Mutating an Antibody Fv Against an Rrf2-Family Transcriptional Regulator

The target is a transcriptional regulator of the Rrf2 family from a member of the Synergistota, and the sequence used here may be one domain of it. Rrf2 proteins are bacterial regulators that bind DNA.

Target sequence: MAKVAGFSEATYIGLHAMVLIAQKNGERISIRDMAEAMCVSEAHLAKVVMRLAHTGLISTTRGPGGGAVLAKKPKEISFLDIVEAIEGPLENSNCVFGKSKCSHNECIFGDFLVKMTKEAKEWLRSKTLDGFLKKT

The binder is an antibody Fv, a heavy and a light variable domain. Residues are numbered sequentially along each chain, not by an antibody scheme.

Starting heavy and light chains: VH: EVQLVESGGGLIQPGGSLRLSCAASGLDFSDRATSWVRQAPGKGLEWVSVLYSSGSTYYAGSVKGRFTISRDNSKNTLYLQMNSLRAEDTAVYYCARAFGPYIMYVWGQGTTVTVSS VL: DIQMTQSPSSLSASVGDRVTITCRASQSDQEFANWYQQKPGKAPKLLIYAADLLYSGVPSRFSGSGSGTDFTLTISSLQPEDFATYYCQQFSPRREYTFGPGTKVDIK

The predicted pose of the binder on its target:
């Protein structure tokens, strides 16, 4: 089935990784342990984790006891922050190519893509990592 | 098209107060982090304050206790209330919108604040 | 506290030259850099984010690289419109946003 949102695999991996890191409640989690928990290759996850670190959402350390931890409070990190850190900004654009101007006088999709983008952004912003913390 | 327009700059005496405004079009302030960044004449960029979409606020040490960042979502406007102004606060003040949430991808044109006796 | 440096502080180069600007943070827990271009009298514009990602609409002659505390902006073939000051930016949980001091690029 085709995806409506069209996010990369890296974005979906990034979202799951961030939730897993948040669930550690400030304790570091290694790339290996995350990859095992998520059933993804360690190499692929390492690239995604590096991207998240490079956007400033997580902090990583090497060596024994090392791994990833959130760089901000869980309530301050939304799913939108994570998605946009990997995909770039989800603006209210009506162009599937991401252009601010189209060679056509009117977009063939009308306002469908604008509405879909707005709804996706609102939902993603409403989901913060503190909503996924383990209570017990 | 996304635009930010700052206003409220001017000449003020040391110890005075001033409120800067940043009006947005083509975006909602509430969905992303928005910052004030300043630049003194002939100097580099200096981050001043941020308001995250969560409502959390943070300030550079040089302005903490004197400046307050806020927004009015009904007017889609970001504010910087500046109190107890000093000569070293003289700068062009930019508002900047971020994604991810630290990447400042939209900047206003700036408004100039001059603090002198 | 985290200190940031940029090297060089200024340079002059000819159109067509390859230009390299470096940014260094004093601590290794700063693992990213965003790069901004500012022309005189204008607001900054985003060029590169997350160390190596080119922002939409930025010419492909700009590229970023680096990790850890050291990051590099490269202009593969300098153009007249690249005459500007370039800033790196990082953040820290305690400091939020930190800008480097800037590198001014003058065209000979």
């Amino acid at each position: 089935m085709a995806k409506v949102a069209g996010f990369s695999e890296a974005t979906y991996i990034g979202l799951h990784a961030m939730v897993l890191i948040a669930q550690k409640n400030g304790e570091r989690i290694s790339i290996r342990d995350m990859a095992e928990a998520m059933c993804v290759s360690e190499a692929h996850l390492a690239k995604v984790v590096m991207r998240l670190a490079h956007t400033g959402l997580i902090s990583t350390t090497r060596g024994p006891g090392g791994g990833a931890v959130l760089a901000k409070k869980p309530k301050e990190i939304s799913f939108l922050d994570i998605v946009e850190a990997i995909e770039g900004p989800l603006e209210n654009s009506n162009c599937v190519f991401g252009k601010s101007k189209c060679s056509h006088n009117e977009c063939i999709f009308g306002d469908f893509l604008v509405k879909m983008t707005k709804e996706a952004k609102e939902w993603l912003r409403s989901k913060t990592l503190d909503g996924f913390l383990k209570k017990t | 098209e996304v635009q930010l327009v700052e206003s409220g700059g001017g000449l003020i005496q040391p110890g005075g107060s001033l409120r800067l405004s940043c009006a947005a079009s083509g975006l909602d302030f509430s969905d992303r982090a928005t910052s004030w960044v300043r630049q003194a004449p002939g100097k580099g960029l200096e981050w001043v304050s941020v308001l995250y979409s969560s409502g959390s606020t943070y300030y550079a040490g040089s302005v903490k206790g004197r400046f307050t960042i806020s927004r009015d979502n009904s007017k889609n406007t970001l504010y910087l209330q500046m109190n107890s102004l000093r000569a070293e606060d003289t700068a062009v003040y930019y508002c900047a919108r971020a994604f991810g949430p630290y990447i400042m991808y939209v900047w206003g044109q700036g408004t100039t604040v001059t603090v002198s006796s | 506290d985290i200190q940031m440096t940029q090297s060089p502080s200024s340079l002059s180069a000819s159109v067509g030259d390859r230009v390299t600007i470096t940014c260094r943070a004093s601590q290794s827990d700063q693992e990213f850099a965003n790069w901004y271009q500012q022309k005189p009298g204008k607001a900054p514009k985003l060029l590169i984010y997350a160390a190596d990602l080119l922002y939409s609409g930025v010419p492909s002659r700009f590229s970023g690289s680096g990790s850890g505390t050291d990051f590099t902006l490269t202009i593969s073939s300098l153009q007249p419109e690249d005459f500007a000051t370039y800033y790196c930016q990082q953040f820290s949980p305690r400091r939020e946003y930190t800008f480097g001091p800037g590198t001014k690029v003058d065209i000979k």

The site combines helices, strands and loops. The target offers positive charge at R51, K72 and K121, negative charge at E76, E84 and E91, and a less polar surface around G56, L57 and P89. In the starting model, heavy R32 forms salt bridges with target E84 and E91, heavy Y52 lies against target K72, and light F32 covers target H54, T55 and G56. The structures and the binding outcomes below all come from computation; nothing here was measured. Each mutant is compared with the incumbent, the best design so far, and replaces it only if predicted to bind better.

1. What heavy Y52V, heavy Y58L and light F91D do together, basically, is reduce predicted binding. The incumbent stays. In CDR-H2, Y52 lies against target K72, while Y58 touches target E76 and hydrogen-bonds to it. In CDR-L3, F91 makes slight contact with target T55, G56 and A71. The mutant's modelled placement is too uncertain to show what replaces these contacts. Leucine's side chain cannot hydrogen-bond to E76, which may be part of the loss, but the three mutations are not separated.

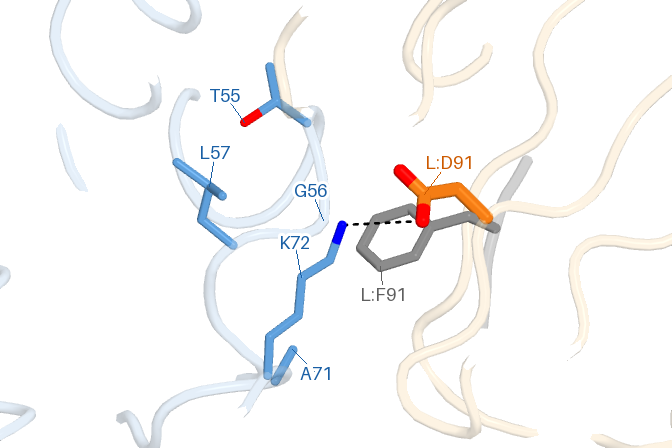
Light F91D near target T55, G56, L57, A71 and K72, with the old side chain in gray, the new one in orange and the target's residues in blue. Here and below, any dashes link polar atoms that lie close in one sampled model; the description keeps to bonds found in a majority of the models.

2. Heavy S56P, light L53E and light P93A were evaluated together for their effect on binding to the target, and the computed call is unfavorable. The incumbent stays. Heavy S56, in CDR-H2, hydrogen-bonds to target E76; light L53, in CDR-L2, rests on target R51; light P93, in CDR-L3, only grazes target A71. The mutant has no reliable modelled pose. Proline's side chain cannot hydrogen-bond to E76, a plausible contributor. Opposite charge alone might have favored glutamate beside R51, so the contacts do not fully explain the result.

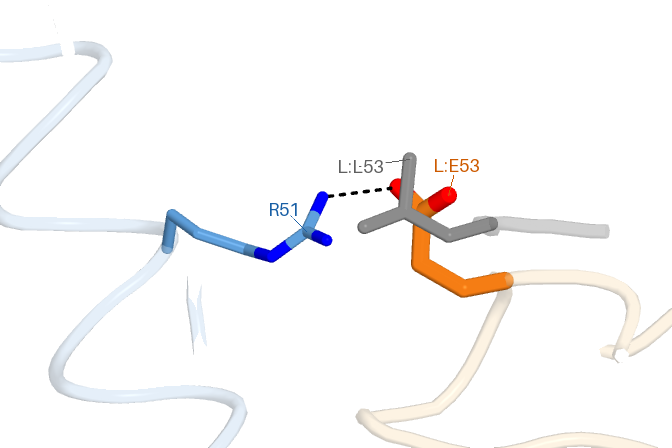
Light L53E beside target R51.

3. If heavy Y102H were made, binding of this binder to the target would probably be much improved. The mutant becomes the incumbent. Residue 102 sits in CDR-H3, and histidine keeps tyrosine's contacts with target G56 and K72. Around it, heavy Y52 gains a hydrogen bond to K72, and heavy P101 now touches K72 as well. The smaller histidine ring may leave its neighbors more room at this lysine. Because this mutation is made alone, the predicted gain belongs to it.

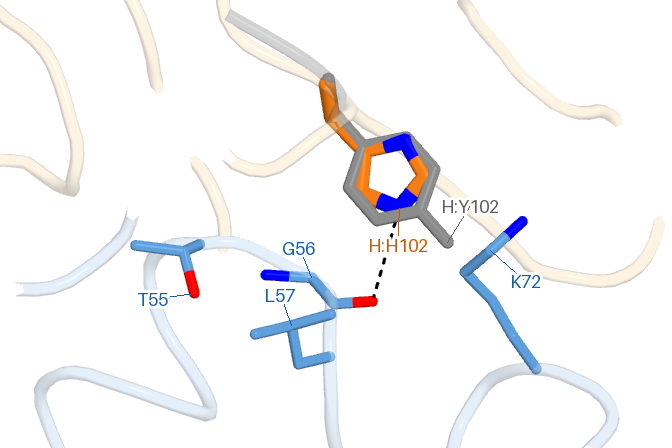
Heavy Y102H near target T55, G56, L57 and K72.

4. The entry for heavy S54A, heavy F99L and light Q30D lists their predicted combined effect on binding as strongly unfavorable. The incumbent stays. Heavy S54, in CDR-H2, has only light contact with target K75 and E76. Heavy F99, in CDR-H3, covers target E84, G88 and P89, and light Q30, in CDR-L1, hydrogen-bonds to target S59. The model gives no dependable position for the replacements. Leucine lacks the flat aromatic ring that phenylalanine offers P89, which may matter, but the mutant cannot show which mutation is responsible.

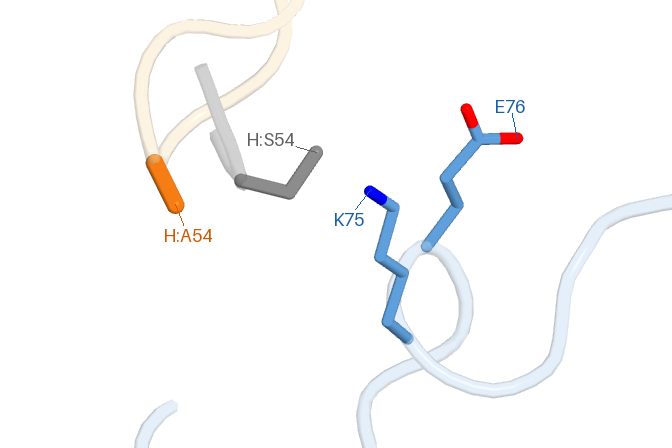
Heavy S54A near target K75 and E76, with the mutant laid onto the earlier design's pose.

5. What light E31F, light F32G and light L53M do together, basically, is boost predicted binding. The mutant becomes the incumbent. In CDR-L1, E31 has only slight contact with target M50, H54 and T60, whereas F31 lies on target G56 and A71. F32 covers target H54 and T55; G32 gives up that side chain but forms a backbone-to-backbone hydrogen bond with H54. In CDR-L2, M53 stays on target R51 as leucine did, and nearby light Q30 now contacts target T60. A nonpolar ring probably suits G56 and A71 better than a charged glutamate, though the gain is shared by all three mutations.

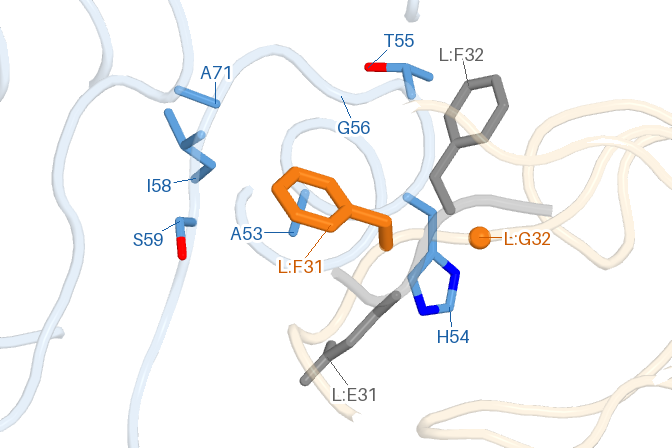
Light E31F and F32G near target A53, H54, T55, G56, I58, S59 and A71.

6. Heavy S53Y, heavy G100L and light Y55M were evaluated together for their effect on binding to the target, and the computed call is unfavorable. The incumbent stays. In CDR-H2, S53 has no steady target contact, while Y53 reaches target R125. In CDR-H3, L100 fits more fully than glycine against target T55, L57, D81 and A85. In CDR-L2, M55 remains on target P89, as tyrosine was. Yet heavy Y52 loses its contacts with target K72, and heavy S56 its hydrogen bond to target E76. These losses of polar contact may outweigh the added nonpolar surface.

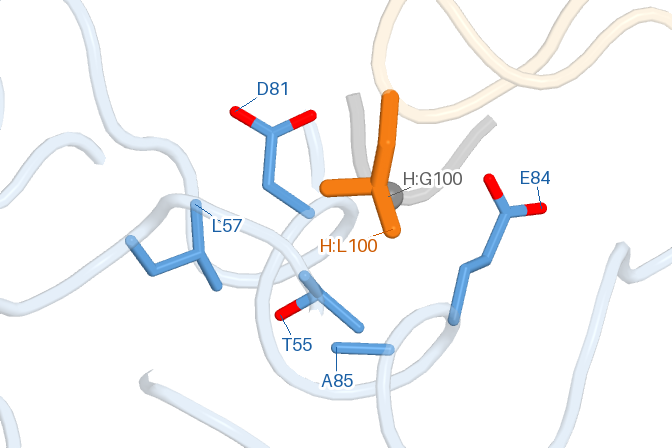
Heavy G100L near target T55, L57, D81, E84 and A85.

7. If heavy S54A, heavy H102T and light Q30S were made together, binding of this binder to the target would probably be compromised. The incumbent stays. Heavy A54 keeps a slight contact with target K75 but none with E76. Heavy H102 touches target G56 and K72 and hydrogen-bonds to the backbone of G56; T102 instead hydrogen-bonds to the backbone of target T55. Light S30 loses glutamine's contact with target T60. Elsewhere, the salt bridge between heavy D31 and target K121 disappears. Threonine is smaller than histidine and has no ring, which may explain the lost contact at K72, but the predicted drop belongs to the whole set.

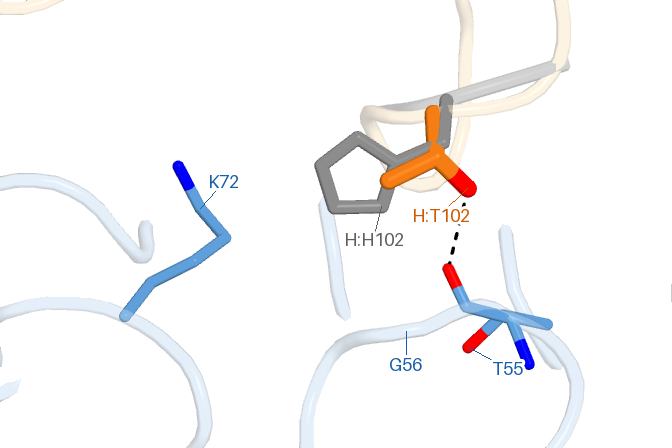
Heavy H102T near target T55, G56 and K72.

8. The entry for light F31V, light A51R and light E96Q lists their predicted combined effect on binding as null. The incumbent stays. In CDR-L1, V31 keeps the contact with target G56 but loses the one with A71. In CDR-L2, R51 lies more fully on target H54 than alanine does. In CDR-L3, residue 96 meets target K72 only lightly, as either glutamate or glutamine. Heavy H102 gains a hydrogen bond to K72, while heavy R32 loses its hydrogen bond to the backbone of target L90. These small gains and losses may cancel, and the mutant cannot show whether any single mutation is neutral.

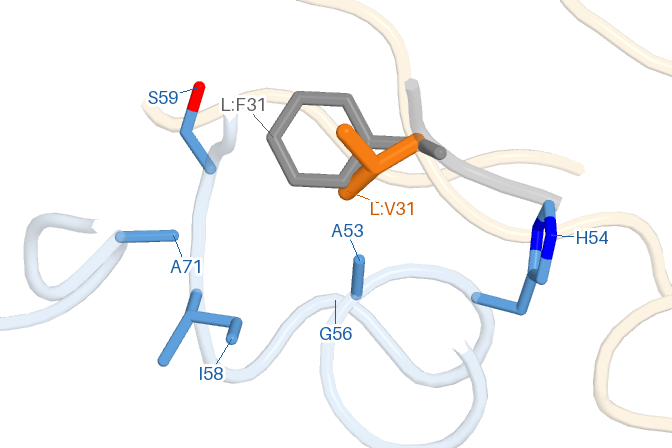
Light F31V near target A53, H54, G56, I58, S59 and A71.

9. What heavy S56D, heavy P101V and light S92D do together, basically, is boost predicted binding. The mutant becomes the incumbent. In CDR-H2, S56 hydrogen-bonds to target E76; D56 instead forms a salt bridge with target K75, while still sitting close to the like-charged E76. In CDR-H3, V101 keeps proline's contacts with target L57 and D81. In CDR-L3, residue 92 has no steady target contact before or after. The new charge pair with K75 is the likeliest source of the gain, although the mutations are not tested apart.

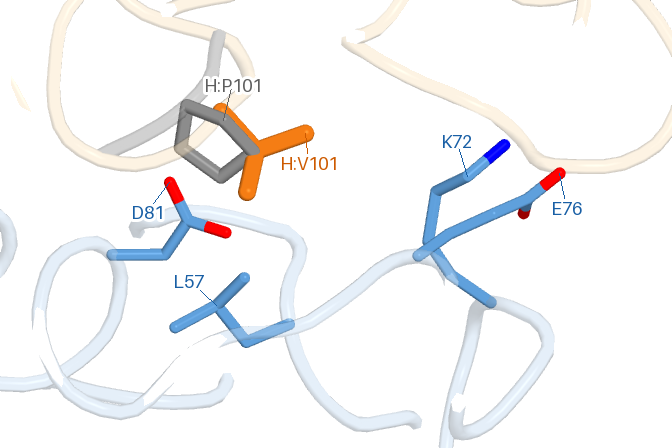
Heavy P101V near target L57, K72, E76 and D81.

10. Heavy Y52R, heavy R97Y and light E96V were evaluated together for their effect on binding to the target, and the computed call is strongly unfavorable. The incumbent stays. Heavy Y52 contacts target K72 and hydrogen-bonds to it. Heavy R97, in CDR-H3, forms a salt bridge with target E91, and light E96 now forms one with K72. The mutant's pose is not trustworthy, but its chemistry is clear: tyrosine and valine cannot replace those two salt bridges, and arginine puts like charge near K72. Together, these changes probably account for much of the drop.

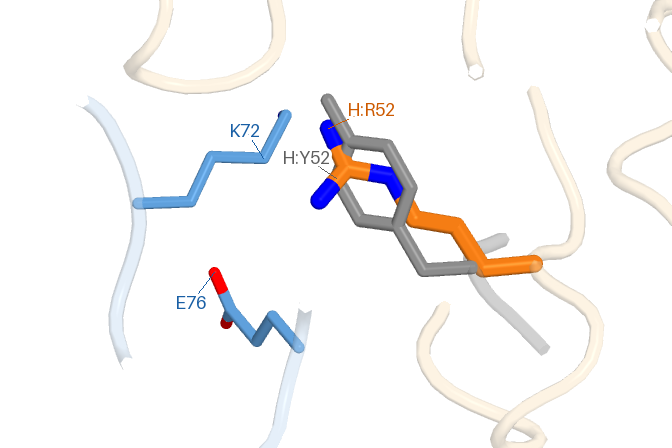
Heavy Y52R near target K72 and E76.

11. If heavy S53T, light Y49F and light Y55H were made together, binding of this binder to the target would probably be badly compromised. The incumbent stays. Heavy S53 has no steady target contact. Light Y49, a framework residue, touches target A85 and G88 lightly, and light Y55 lies on target P89. No reliable pose emerges for the mutant. Histidine is more polar than tyrosine and may suit P89 less well, but the known contacts do not explain so large a drop.

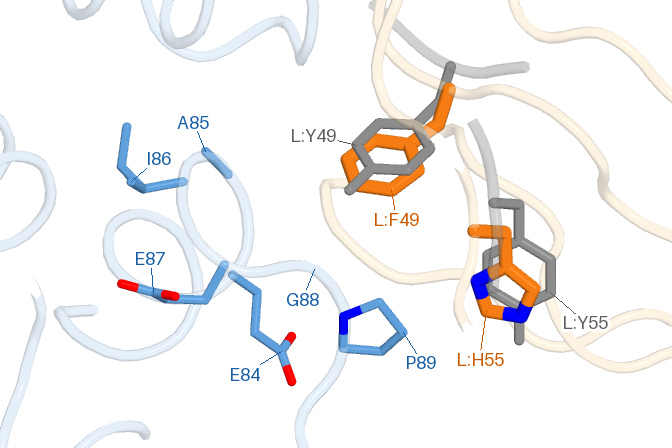
Light Y49F and Y55H near target E84, A85, I86, E87, G88 and P89.

12. The entry for light A50R lists its predicted effect on binding as strongly unfavorable. The incumbent stays. A50, in CDR-L2, sits against target H54 and T55, and its backbone hydrogen-bonds to H54. The model cannot place the arginine mutant with confidence. Arginine is far larger than alanine and probably does not fit in this close contact. As the only mutation made, it carries the whole predicted loss.

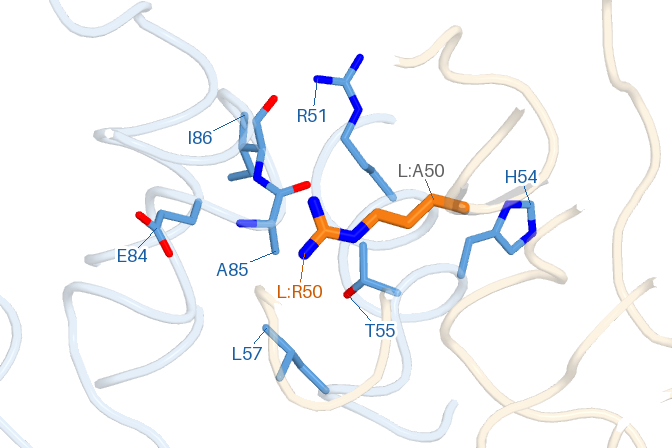
Light A50R near target R51, H54, T55, L57, E84, A85 and I86, with the mutant laid onto the earlier design's pose.

13. What heavy R32Y, heavy A98L and light Q30S do together, basically, is sharply reduce predicted binding. The incumbent stays. In CDR-H1, R32 forms salt bridges with target E84 and E91, despite the like charge of nearby K121. Y32 touches target L80, E84 and K121 and hydrogen-bonds to E84, but forms no salt bridge. In CDR-H3, residue 98 has no steady target contact before or after, and light S30 makes only slight contacts. Losing the positive charge between two glutamates is the likeliest reason, though not an isolated one.

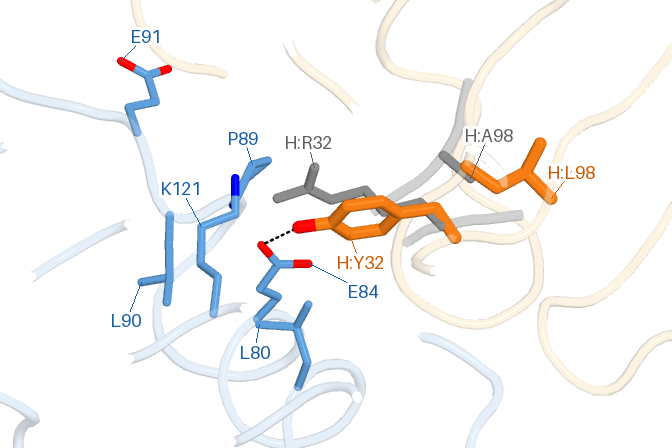
Heavy R32Y and A98L near target L80, E84, P89, L90, E91 and K121.

14. Heavy R32V, heavy Y52E and heavy Y105K were evaluated together for their effect on binding to the target, and the computed call is strongly unfavorable. The incumbent stays. R32 again loses its salt bridges with target E84 and E91, now to an uncharged valine. Y52 gives up an aromatic ring at target K72, and Y105, in CDR-H3, one that lies on target P89 and hydrogen-bonds to E91. The mutant's pose is unreliable. Glutamate near K72 and lysine near E91 offer opposite charges, yet the set is still predicted to fail, perhaps because the loss of R32's charge and two aromatic rings costs more.

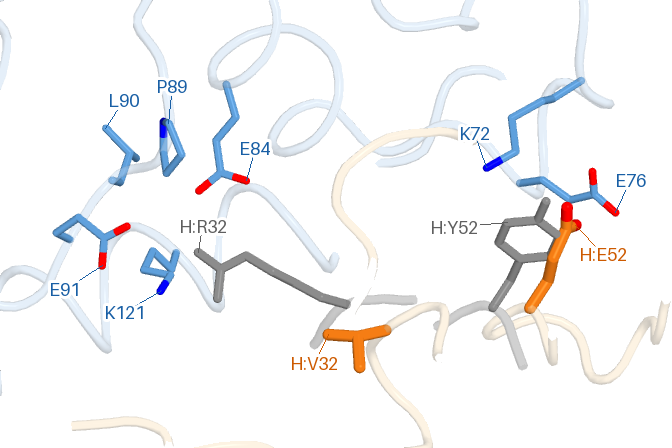
Heavy R32V and Y52E near target K72, E76, E84, P89, L90, E91 and K121.

The best design is therefore the mutant from paragraph 9. It carries heavy S56D, P101V and Y102H with light E31F, F32G, L53M and S92D, and is predicted to bind far better than the start.

Final heavy and light chains: VH: EVQLVESGGGLIQPGGSLRLSCAASGLDFSDRATSWVRQAPGKGLEWVSVLYSSGDTYYAGSVKGRFTISRDNSKNTLYLQMNSLRAEDTAVYYCARAFGVHIMYVWGQGTTVTVSS VL: DIQMTQSPSSLSASVGDRVTITCRASQSDQFGANWYQQKPGKAPKLLIYAADMLYSGVPSRFSGSGSGTDFTLTISSLQPEDFATYYCQQFDPRREYTFGPGTKVDIK

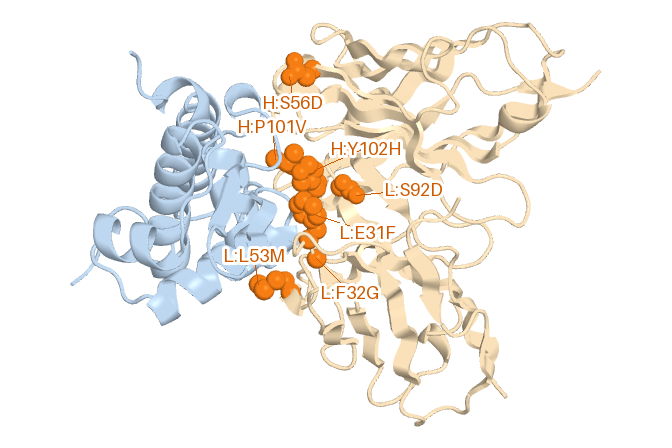
The whole final complex, with the target in pale blue, the binder in pale orange and the side chains that differ from the start as orange spheres.

What does this target want from a binder? The predictions favor matching its charges while covering the less polar surface between them. Heavy R32 should stay positive to face target E84 and E91; both sets that replaced it fare far worse. Heavy R97 probably plays a similar part at E91. An acid at heavy 56 suits target K75, and light E96 can pair with K72, though glutamine there sits in a set predicted to be neutral.

Aromatic side chains are favored at heavy Y52, F99 and Y105, against K72, P89 and their neighbors. Every set that changes them is predicted to be worse, but none changes one alone. Heavy 102 favors histidine, the clearest single gain. On the light chain, a nonpolar residue suits position 31, a nonpolar side chain suits position 53 over R51, and Y55 is best kept on P89.

The clearest thing to avoid is bulk at light A50, where arginine alone is predicted to be very costly. The other cautions are less certain because their mutations came in groups: removing charge at heavy R32, placing positive charge at heavy 52 beside K72, and trading away the aromatic rings.